# Reshaping a nanobody against ferrous iron transport protein A

The target is ferrous iron transport protein A from Planctomycetales, or possibly one domain of it. The binding site spans a strand and the acidic loop that follows it, a neighboring helix, and part of the N-terminal tail. The binder is a 125-residue nanobody.

Target sequence: MSDIENPDQYTLDRLPVGATARVRAVQGDDAIAIRLLEMGILEGESIELVGAAPLGDPLEFRVQGYHLSLRKTEARRVVVEPDA

Starting nanobody: QVQLQESGGGLVQAGGSLRLSCAASGRTSSIYLMGWFRKAPGKEREFVAAIILRKDSTYYADSVKGRFAFSRDNAKNTVYLQMNSLKPEDTAVYYCVASEPIRGNSGYLLALKYWGQGTQVTVSS

Backbone model:
Amino acid sequence: MSDIENPDQYTLDRLPVGATARVRAVQGDDAIAIRLLEMGILEGESIELVGAAPLGDPLEFRVQGYHLSLRKTEARRVVVEPDA
Amino acid sequence: QVQLQESGGGLVQAGGSLRLSCAASGRTSSIYLMGWFRKAPGKEREFVAAIILRKDSTYYADSVKGRFAFSRDNAKNTVYLQMNSLKPEDTAVYYCVASEPIRGNSGYLLALKYWGQGTQVTVSS
């Protein structure tokens, strides 16, 4: 079992305002993916979409008690499981 | 599954050096990323350094660039973190981490599923 089949699922850019989710994975193996890990977007962490800039991008999230802005292209990298 | 064993932590004076080691065992052919996080009391886990093994690409947190150096020994499935010019703020438990490749529709997904037990690094002034 070298790979786990987990096709692209629900991504963070699709989360409704006020909703929370659990981080499952970060897509890619480039500097952007590493930066997302560096910002604390780690498997199992809870993340909330708190709002968006006036033009709808970037999005503002709350994670680990602080706010984090991600462009939709970055948020699309984050695979999540929405909370019920 | 993959097991990670850290070593090399300890007590050192400010300005000193330590080298951390992390040996991987188990299904090591599936390891895609290896790296280091650290946790100081009262703080969240902080990224330190990582390597994408397939690309041989290394990344460092800004707080450690120029002071820490990542290296590896593929024959031993071991990565090292050479820590130079240590400061009291580097005091933390250092965790080795690893990720398997998870295939998505448009490439690989990274999930840091494997964490070692941690090794204490204490830097005194």

Numbering runs sequentially along each chain, without an antibody scheme. All structures and outcomes here are computed predictions, and none comes from an experiment. Each step makes one or more mutations in the nanobody and compares the result with the reference, the best design so far.

## CDR3 along the target's strand and tail

The first step is Y108→I in CDR3, where the tyrosine makes a backbone-to-backbone hydrogen bond with target G28. Predicted affinity rises, and the variant becomes the reference. I108 keeps that bond, while binder A111 gains contact with target E43 and binder K55 loses a hydrogen bond to the backbone of target D29. A backbone bond needs no particular side chain, and the β-branched isoleucine may favor the extended shape that presents it.

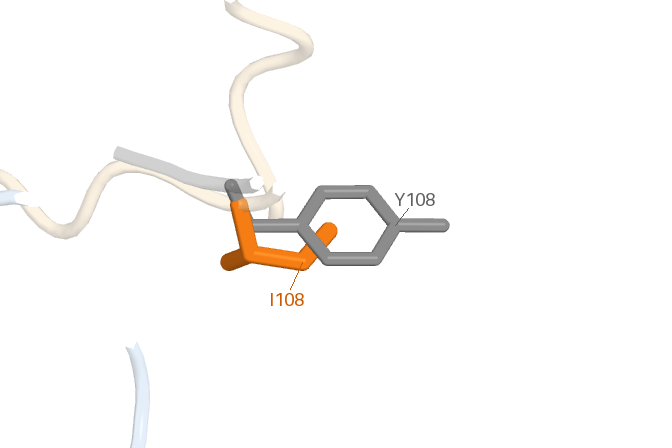
Y108→I, with the old side chain gray and the new one orange; target residues, blue in these close-ups, are too distant to be drawn here. These views use one predicted model apiece and draw its polar contacts as dashes; a bond that most other predictions lack is treated as absent in the text.

Next comes T58→I/P101→A/G107→I/L112→I. T58 in CDR2 and P101 and G107 in CDR3 have no stable target contact, and L112 only grazes target L42 and E43. The set raises predicted affinity, so all four mutations are carried forward. I107 now rests against target Q27 and I112 against target L37, while I58 and A101 stay out of contact. The added nonpolar packing is a plausible cause, but no single mutation can be credited.

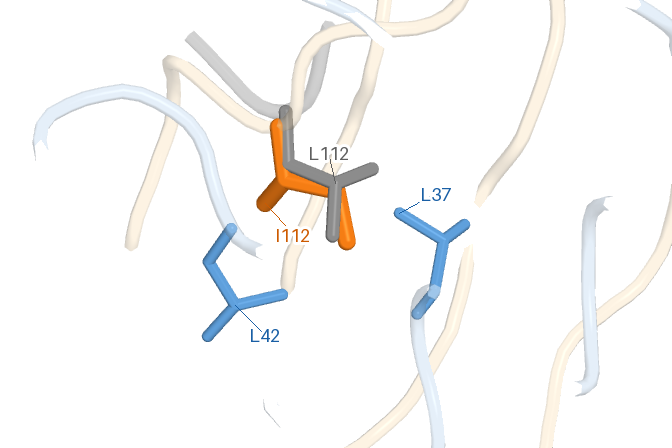
L112→I, shown with target L37 and L42.

G104→V puts a side chain on a CDR3 glycine that makes no lasting contact with the target. Predicted affinity rises again, and V104 joins the reference. Its backbone forms a hydrogen bond to target N6, binder I107 gains packing on target I4 and N6, and binder L109 on target A25. Valine has less backbone freedom than glycine, so it may settle the loop against the target's tail.

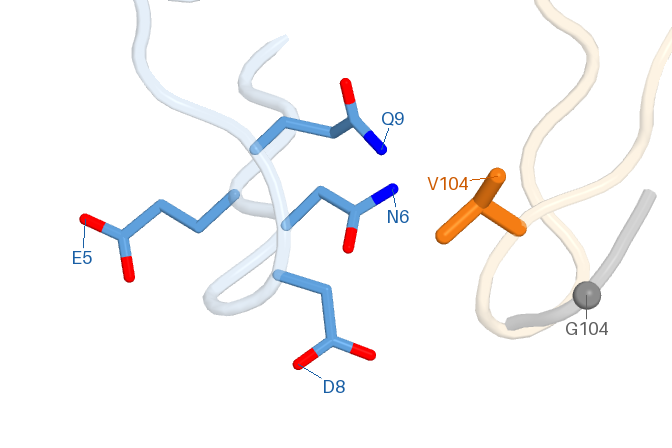
G104→V, shown with target E5, N6, D8 and Q9.

L110→Q changes a CDR3 residue that pairs its backbone with target V26 and lies against target D29. Here predicted affinity falls, and the leucine stays. Q110 keeps the V26 bond and adds one to the backbone of target G28, but the D29 packing goes. The loop also loosens its hold on the tail: binder V104, N105 and I107 lose contacts with target N6, D8 and I4, respectively. The new hydrogen bond apparently cannot replace the leucine's nonpolar fit.

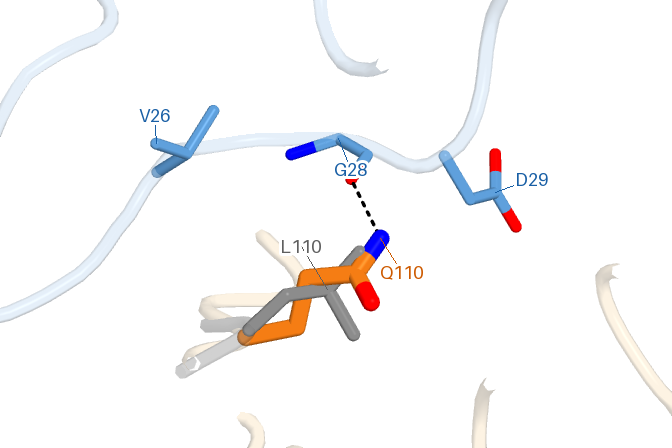
L110→Q, shown with target V26, G28 and D29.

S106→G removes a CDR3 side chain that has no consistent contact in the reference. Predicted affinity is essentially unchanged, and the mutation is not adopted. G106 makes no stable contact either, which suggests that the serine contributes little in this setting.

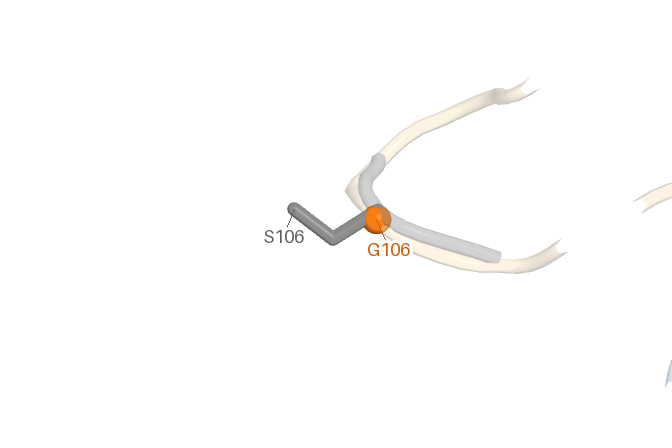
S106→G, with no target residue near enough to be drawn.

L110→V returns to the leucine that bonds to target V26 and touches target D29, this time with a smaller nonpolar residue. Predicted affinity falls sharply, leaving the reference as it is. The backbone bond survives, but the D29 packing is lost, as are the hydrogen bonds from binder V104 to target N6 and from binder N105 to target N6 and D8. Taken with the glutamine result, this suggests that the position needs leucine's reach and shape as well as its hydrophobicity, perhaps to seat the whole loop.

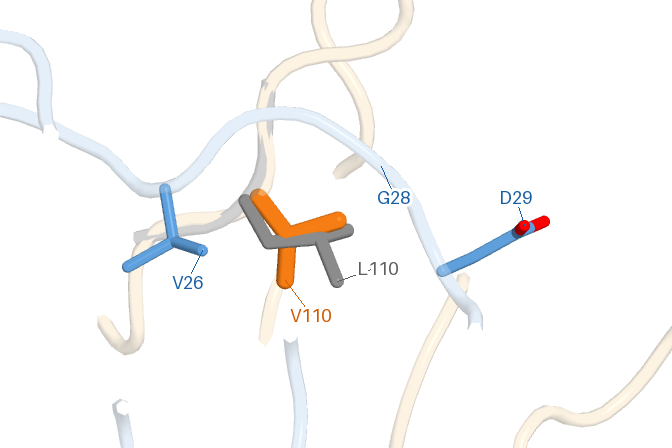
L110→V, shown with target V26, G28 and D29.

## The CDRs around the acidic loop and tail

Y59→V/V104→E/I108→T/L110→S alters CDR2 and CDR3 together. Y59 lies on target A31 and I34 in the helix, and the backbones of V104, I108 and L110 bond to target N6, G28 and V26, with L110 also touching target D29. A steep fall in predicted affinity follows, and the set is dropped. The complex cannot be placed with confidence, so there are no new contacts to read. Losing so much nonpolar surface and adding a negative charge near the acidic tail could both matter, but their effects cannot be separated.

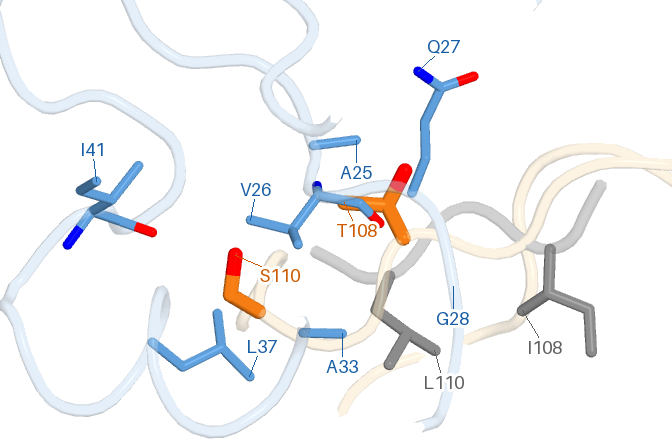
L110→S and I108→T laid onto the reference pose, with target residues including V26, Q27, G28 and L37.

Y32→K replaces a CDR1 tyrosine that both hydrogen-bonds to target D29 and packs against it. Predicted affinity falls a long way, and Y32 is retained. The lysine does form a salt bridge with D29, and binder L110 gains contact with target G28, but binder V104, N105 and I107 lose contacts with target N6 and D8. A flexible lysine probably cannot supply the ring's packing, and an exposed salt bridge often yields little because both charges must shed water.

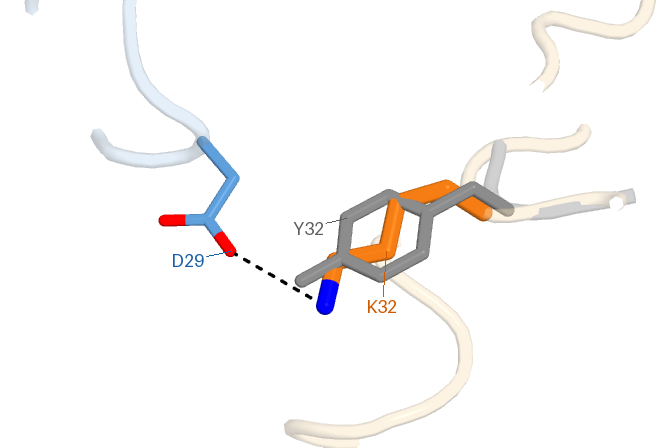
Y32→K, shown with target D29.

In I52→P/I108→F/I112→V, the CDR2 residue I52 starts out against target D29, I108 bonds to the backbone of target G28, and I112 now only brushes target L37, L42 and E43. The combination brings a large fall in predicted affinity and is discarded. No reliable binding pose emerges. Proline removes a backbone NH and could distort CDR2, though the other two mutations may share the responsibility.

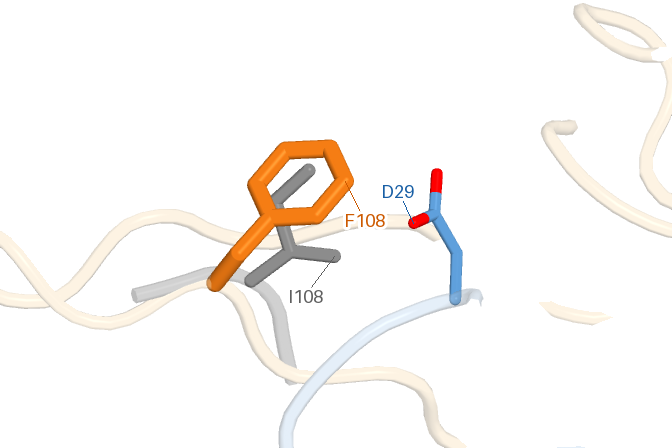
I108→F, shown with target D29.

N105→W exchanges a small polar CDR3 residue, hydrogen-bonded to target N6 and D8, for a large aromatic one. Predicted affinity falls, so the asparagine remains. W105 finds no stable contact, and binder V104 loses its bond to target N6. This polar stretch of the tail seems to suit a compact hydrogen-bonding partner and to offer no pocket for a bulky ring.

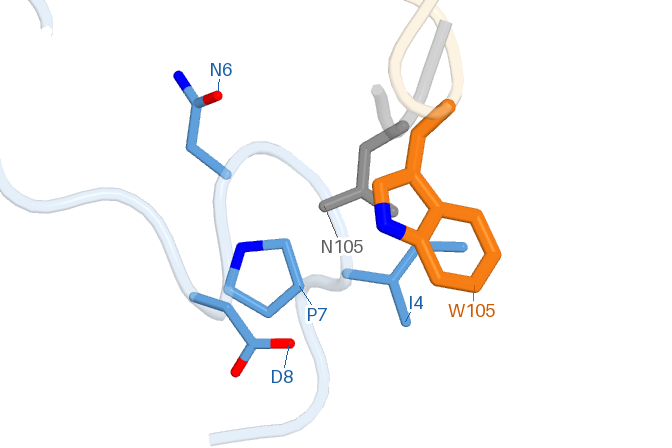
N105→W, shown with target I4, N6, P7 and D8.

S99→G/I102→T/S106→G changes three CDR3 residues, none of which holds a persistent target contact in the reference. Predicted affinity rises, making this variant the reference. The new residues also stay clear of the target. Elsewhere, binder I52 gains packing on target I34 and binder I108 on target G28, while binder L109, L110 and K113 lose contact with target A25, D29 and E43, respectively.

These shifts do not clearly explain the gain, which may come from a change in loop shape. Since S106→G alone was neutral, the other mutations or the combination probably account for it.

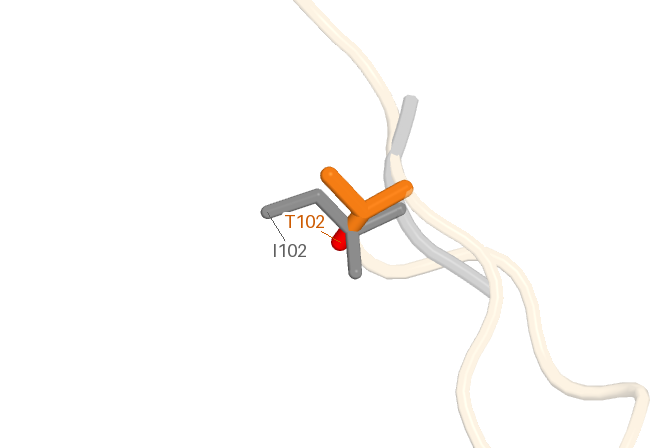
I102→T, with no target residue within drawing range.

## The acidic loop and adjoining helix

I52→N makes a CDR2 position polar where the isoleucine touches both target D29 and I34. The result is a fall in predicted affinity, and I52 stays. N52 hydrogen-bonds to the backbone of D29, but binder K55 loses the bond it makes there in the reference. Binder F47 and E44 lose contact with target I34 and Y66, although binder L109 and L110 gain target A25 and L37. The likely net effect is one hydrogen bond swapped for another, with less nonpolar cover on the helix.

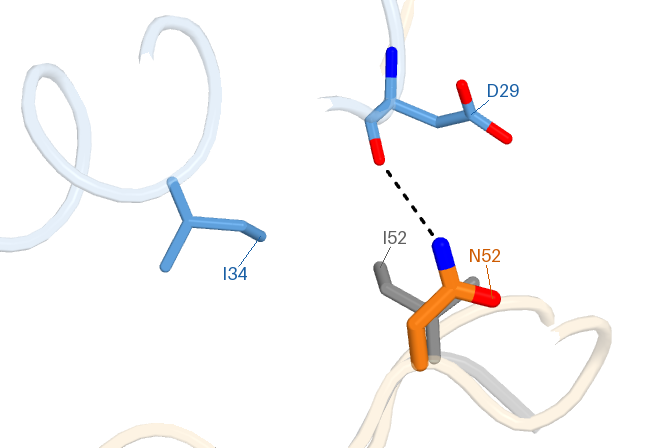
I52→N, shown with target D29 and I34.

Y59→I/L109→I/L110→D/K113→R involves the tyrosine on target A31 and I34, the leucine against target Q27, the leucine bonded to the backbone of target V26, and a lysine that skims target E43. Predicted affinity falls heavily, and none of the mutations is kept. The variant has no dependable pose. Aspartate at 110 is a suspect, given the earlier single mutations there and the nearby negative charge of target D29, but this step does not isolate it.

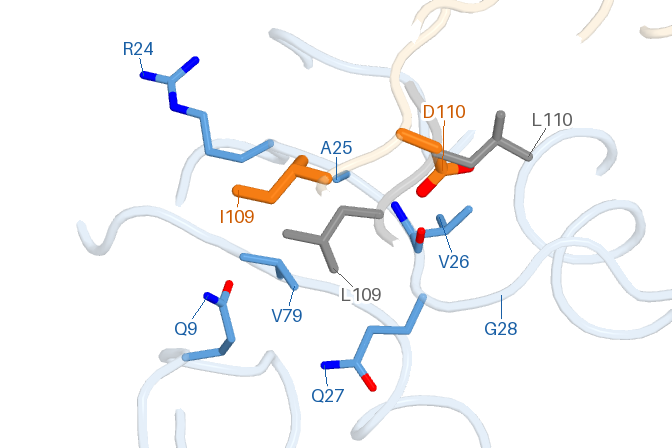
L110→D and L109→I laid onto the reference pose, with target residues including A25, V26, Q27 and G28.

The next step is K55→N/I108→F/A111→I. K55 in CDR2 engages target D29 through a salt bridge, packing and a hydrogen bond to its backbone. I108 bonds to target G28 and rests on G28 and D29, while A111 touches target A25 and E43. Predicted affinity falls far below the reference, and the set is abandoned.

F108 and I111 keep their predecessors' contacts, and binder L109 regains target A25. N55, however, has no stable contact, and binder I52 comes away from target D29 and I34. This points to the loss of lysine, although I108→F now appears in two unfavorable sets and the larger side chains could also disturb the fit.

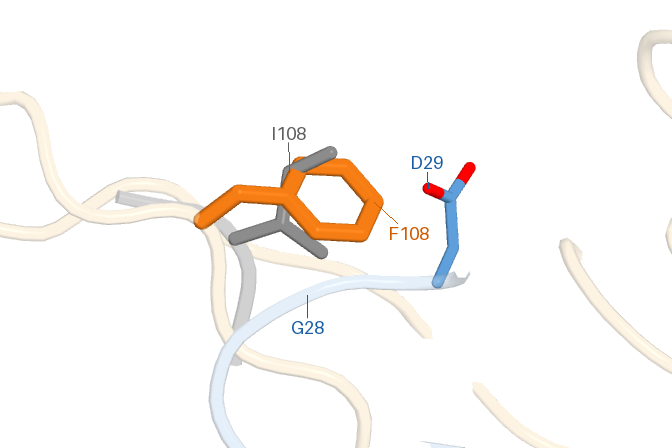
I108→F, shown with target G28 and D29.

Y59→W enlarges the CDR2 ring that covers target A31 and I34. Predicted affinity holds about level, so the reference keeps its tyrosine. W59 preserves both contacts and reaches target D30, and binder L109 gains target A25 and V79. In exchange, binder I52 loses target I34 and binder K55 loses its bond to the backbone of target D29. The helix appears to accept either ring, with gains and losses roughly cancelling.

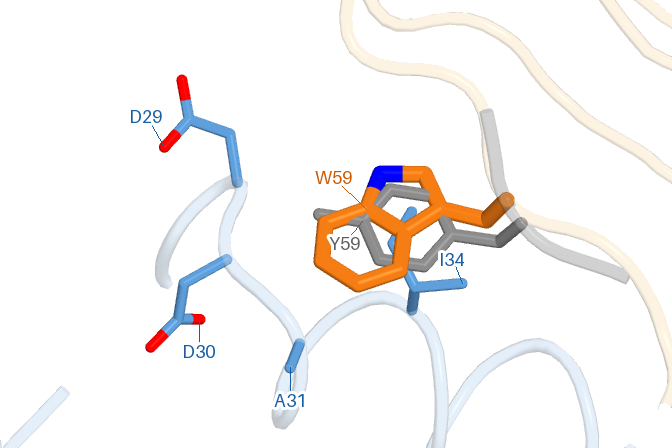
Y59→W, shown with target D29, D30, A31 and I34.

L33→Q changes a CDR1 residue in only marginal contact with target I34 and L37. Predicted affinity falls steeply, and the leucine is kept. Q33 touches the same residues just as lightly, and the only contact lost is between binder I108 and target D29. The contacts do not explain so large an effect. Leucine may support the neighboring loops or keep water away from the nonpolar helix face.

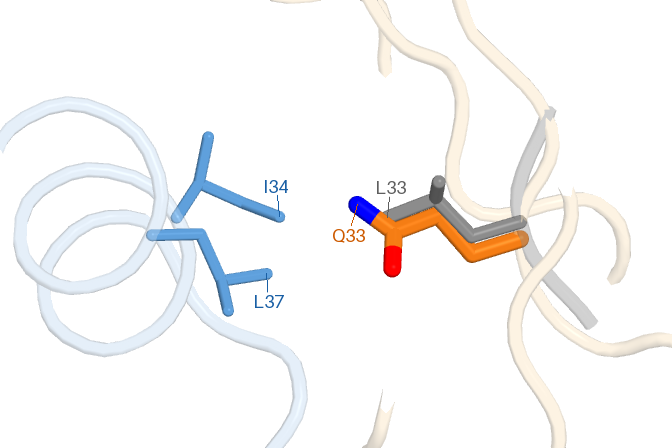
L33→Q, shown with target I34 and L37.

## The whole interface

The best design carries T58→I/S99→G/P101→A/I102→T/G104→V/S106→G/G107→I/Y108→I/L112→I. Its predicted affinity is far above that of the starting nanobody, and its interface is modelled with confidence.

Final nanobody: QVQLQESGGGLVQAGGSLRLSCAASGRTSSIYLMGWFRKAPGKEREFVAAIILRKDSIYYADSVKGRFAFSRDNAKNTVYLQMNSLKPEDTAVYYCVAGEATRVNGIILLAIKYWGQGTQVTVSS

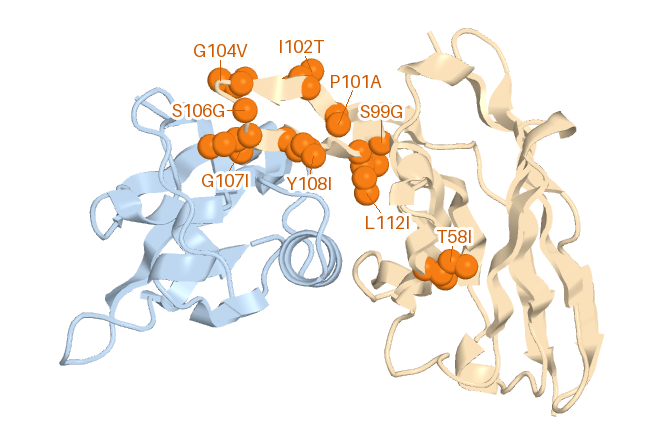
The final complex, with the target pale blue, the binder pale orange and the side chains that differ from the start as orange spheres.

The predictions favor a CDR3 that pairs its backbone with target V26 and G28, with leucine at binder position 110 and isoleucine preferred to tyrosine at 108. Toward the target's tail, they favor valine over glycine at 104 and a small hydrogen-bonding asparagine at 105, with binder I107 packing alongside.

Around target D29, the favored arrangement combines binder Y32's ring and hydrogen bond, I52's nonpolar surface and, less certainly, K55's positive charge. The target's helix suits an aromatic residue at binder position 59 and leucine at 33. Framework contacts complete the interface but remain untested: binder F47 on target I34 and E38, binder F37 and W115 on target L42, binder E44 on target Y66, and a salt bridge from binder R45 to target E45.

The predictions argue against shortening binder L110, placing a bulky ring at 105, or making L33 polar. They also disfavor giving up a well-fitted side chain at 32, 52 or 110 for a new hydrogen bond or salt bridge: each such trade forms the new interaction yet lowers predicted affinity.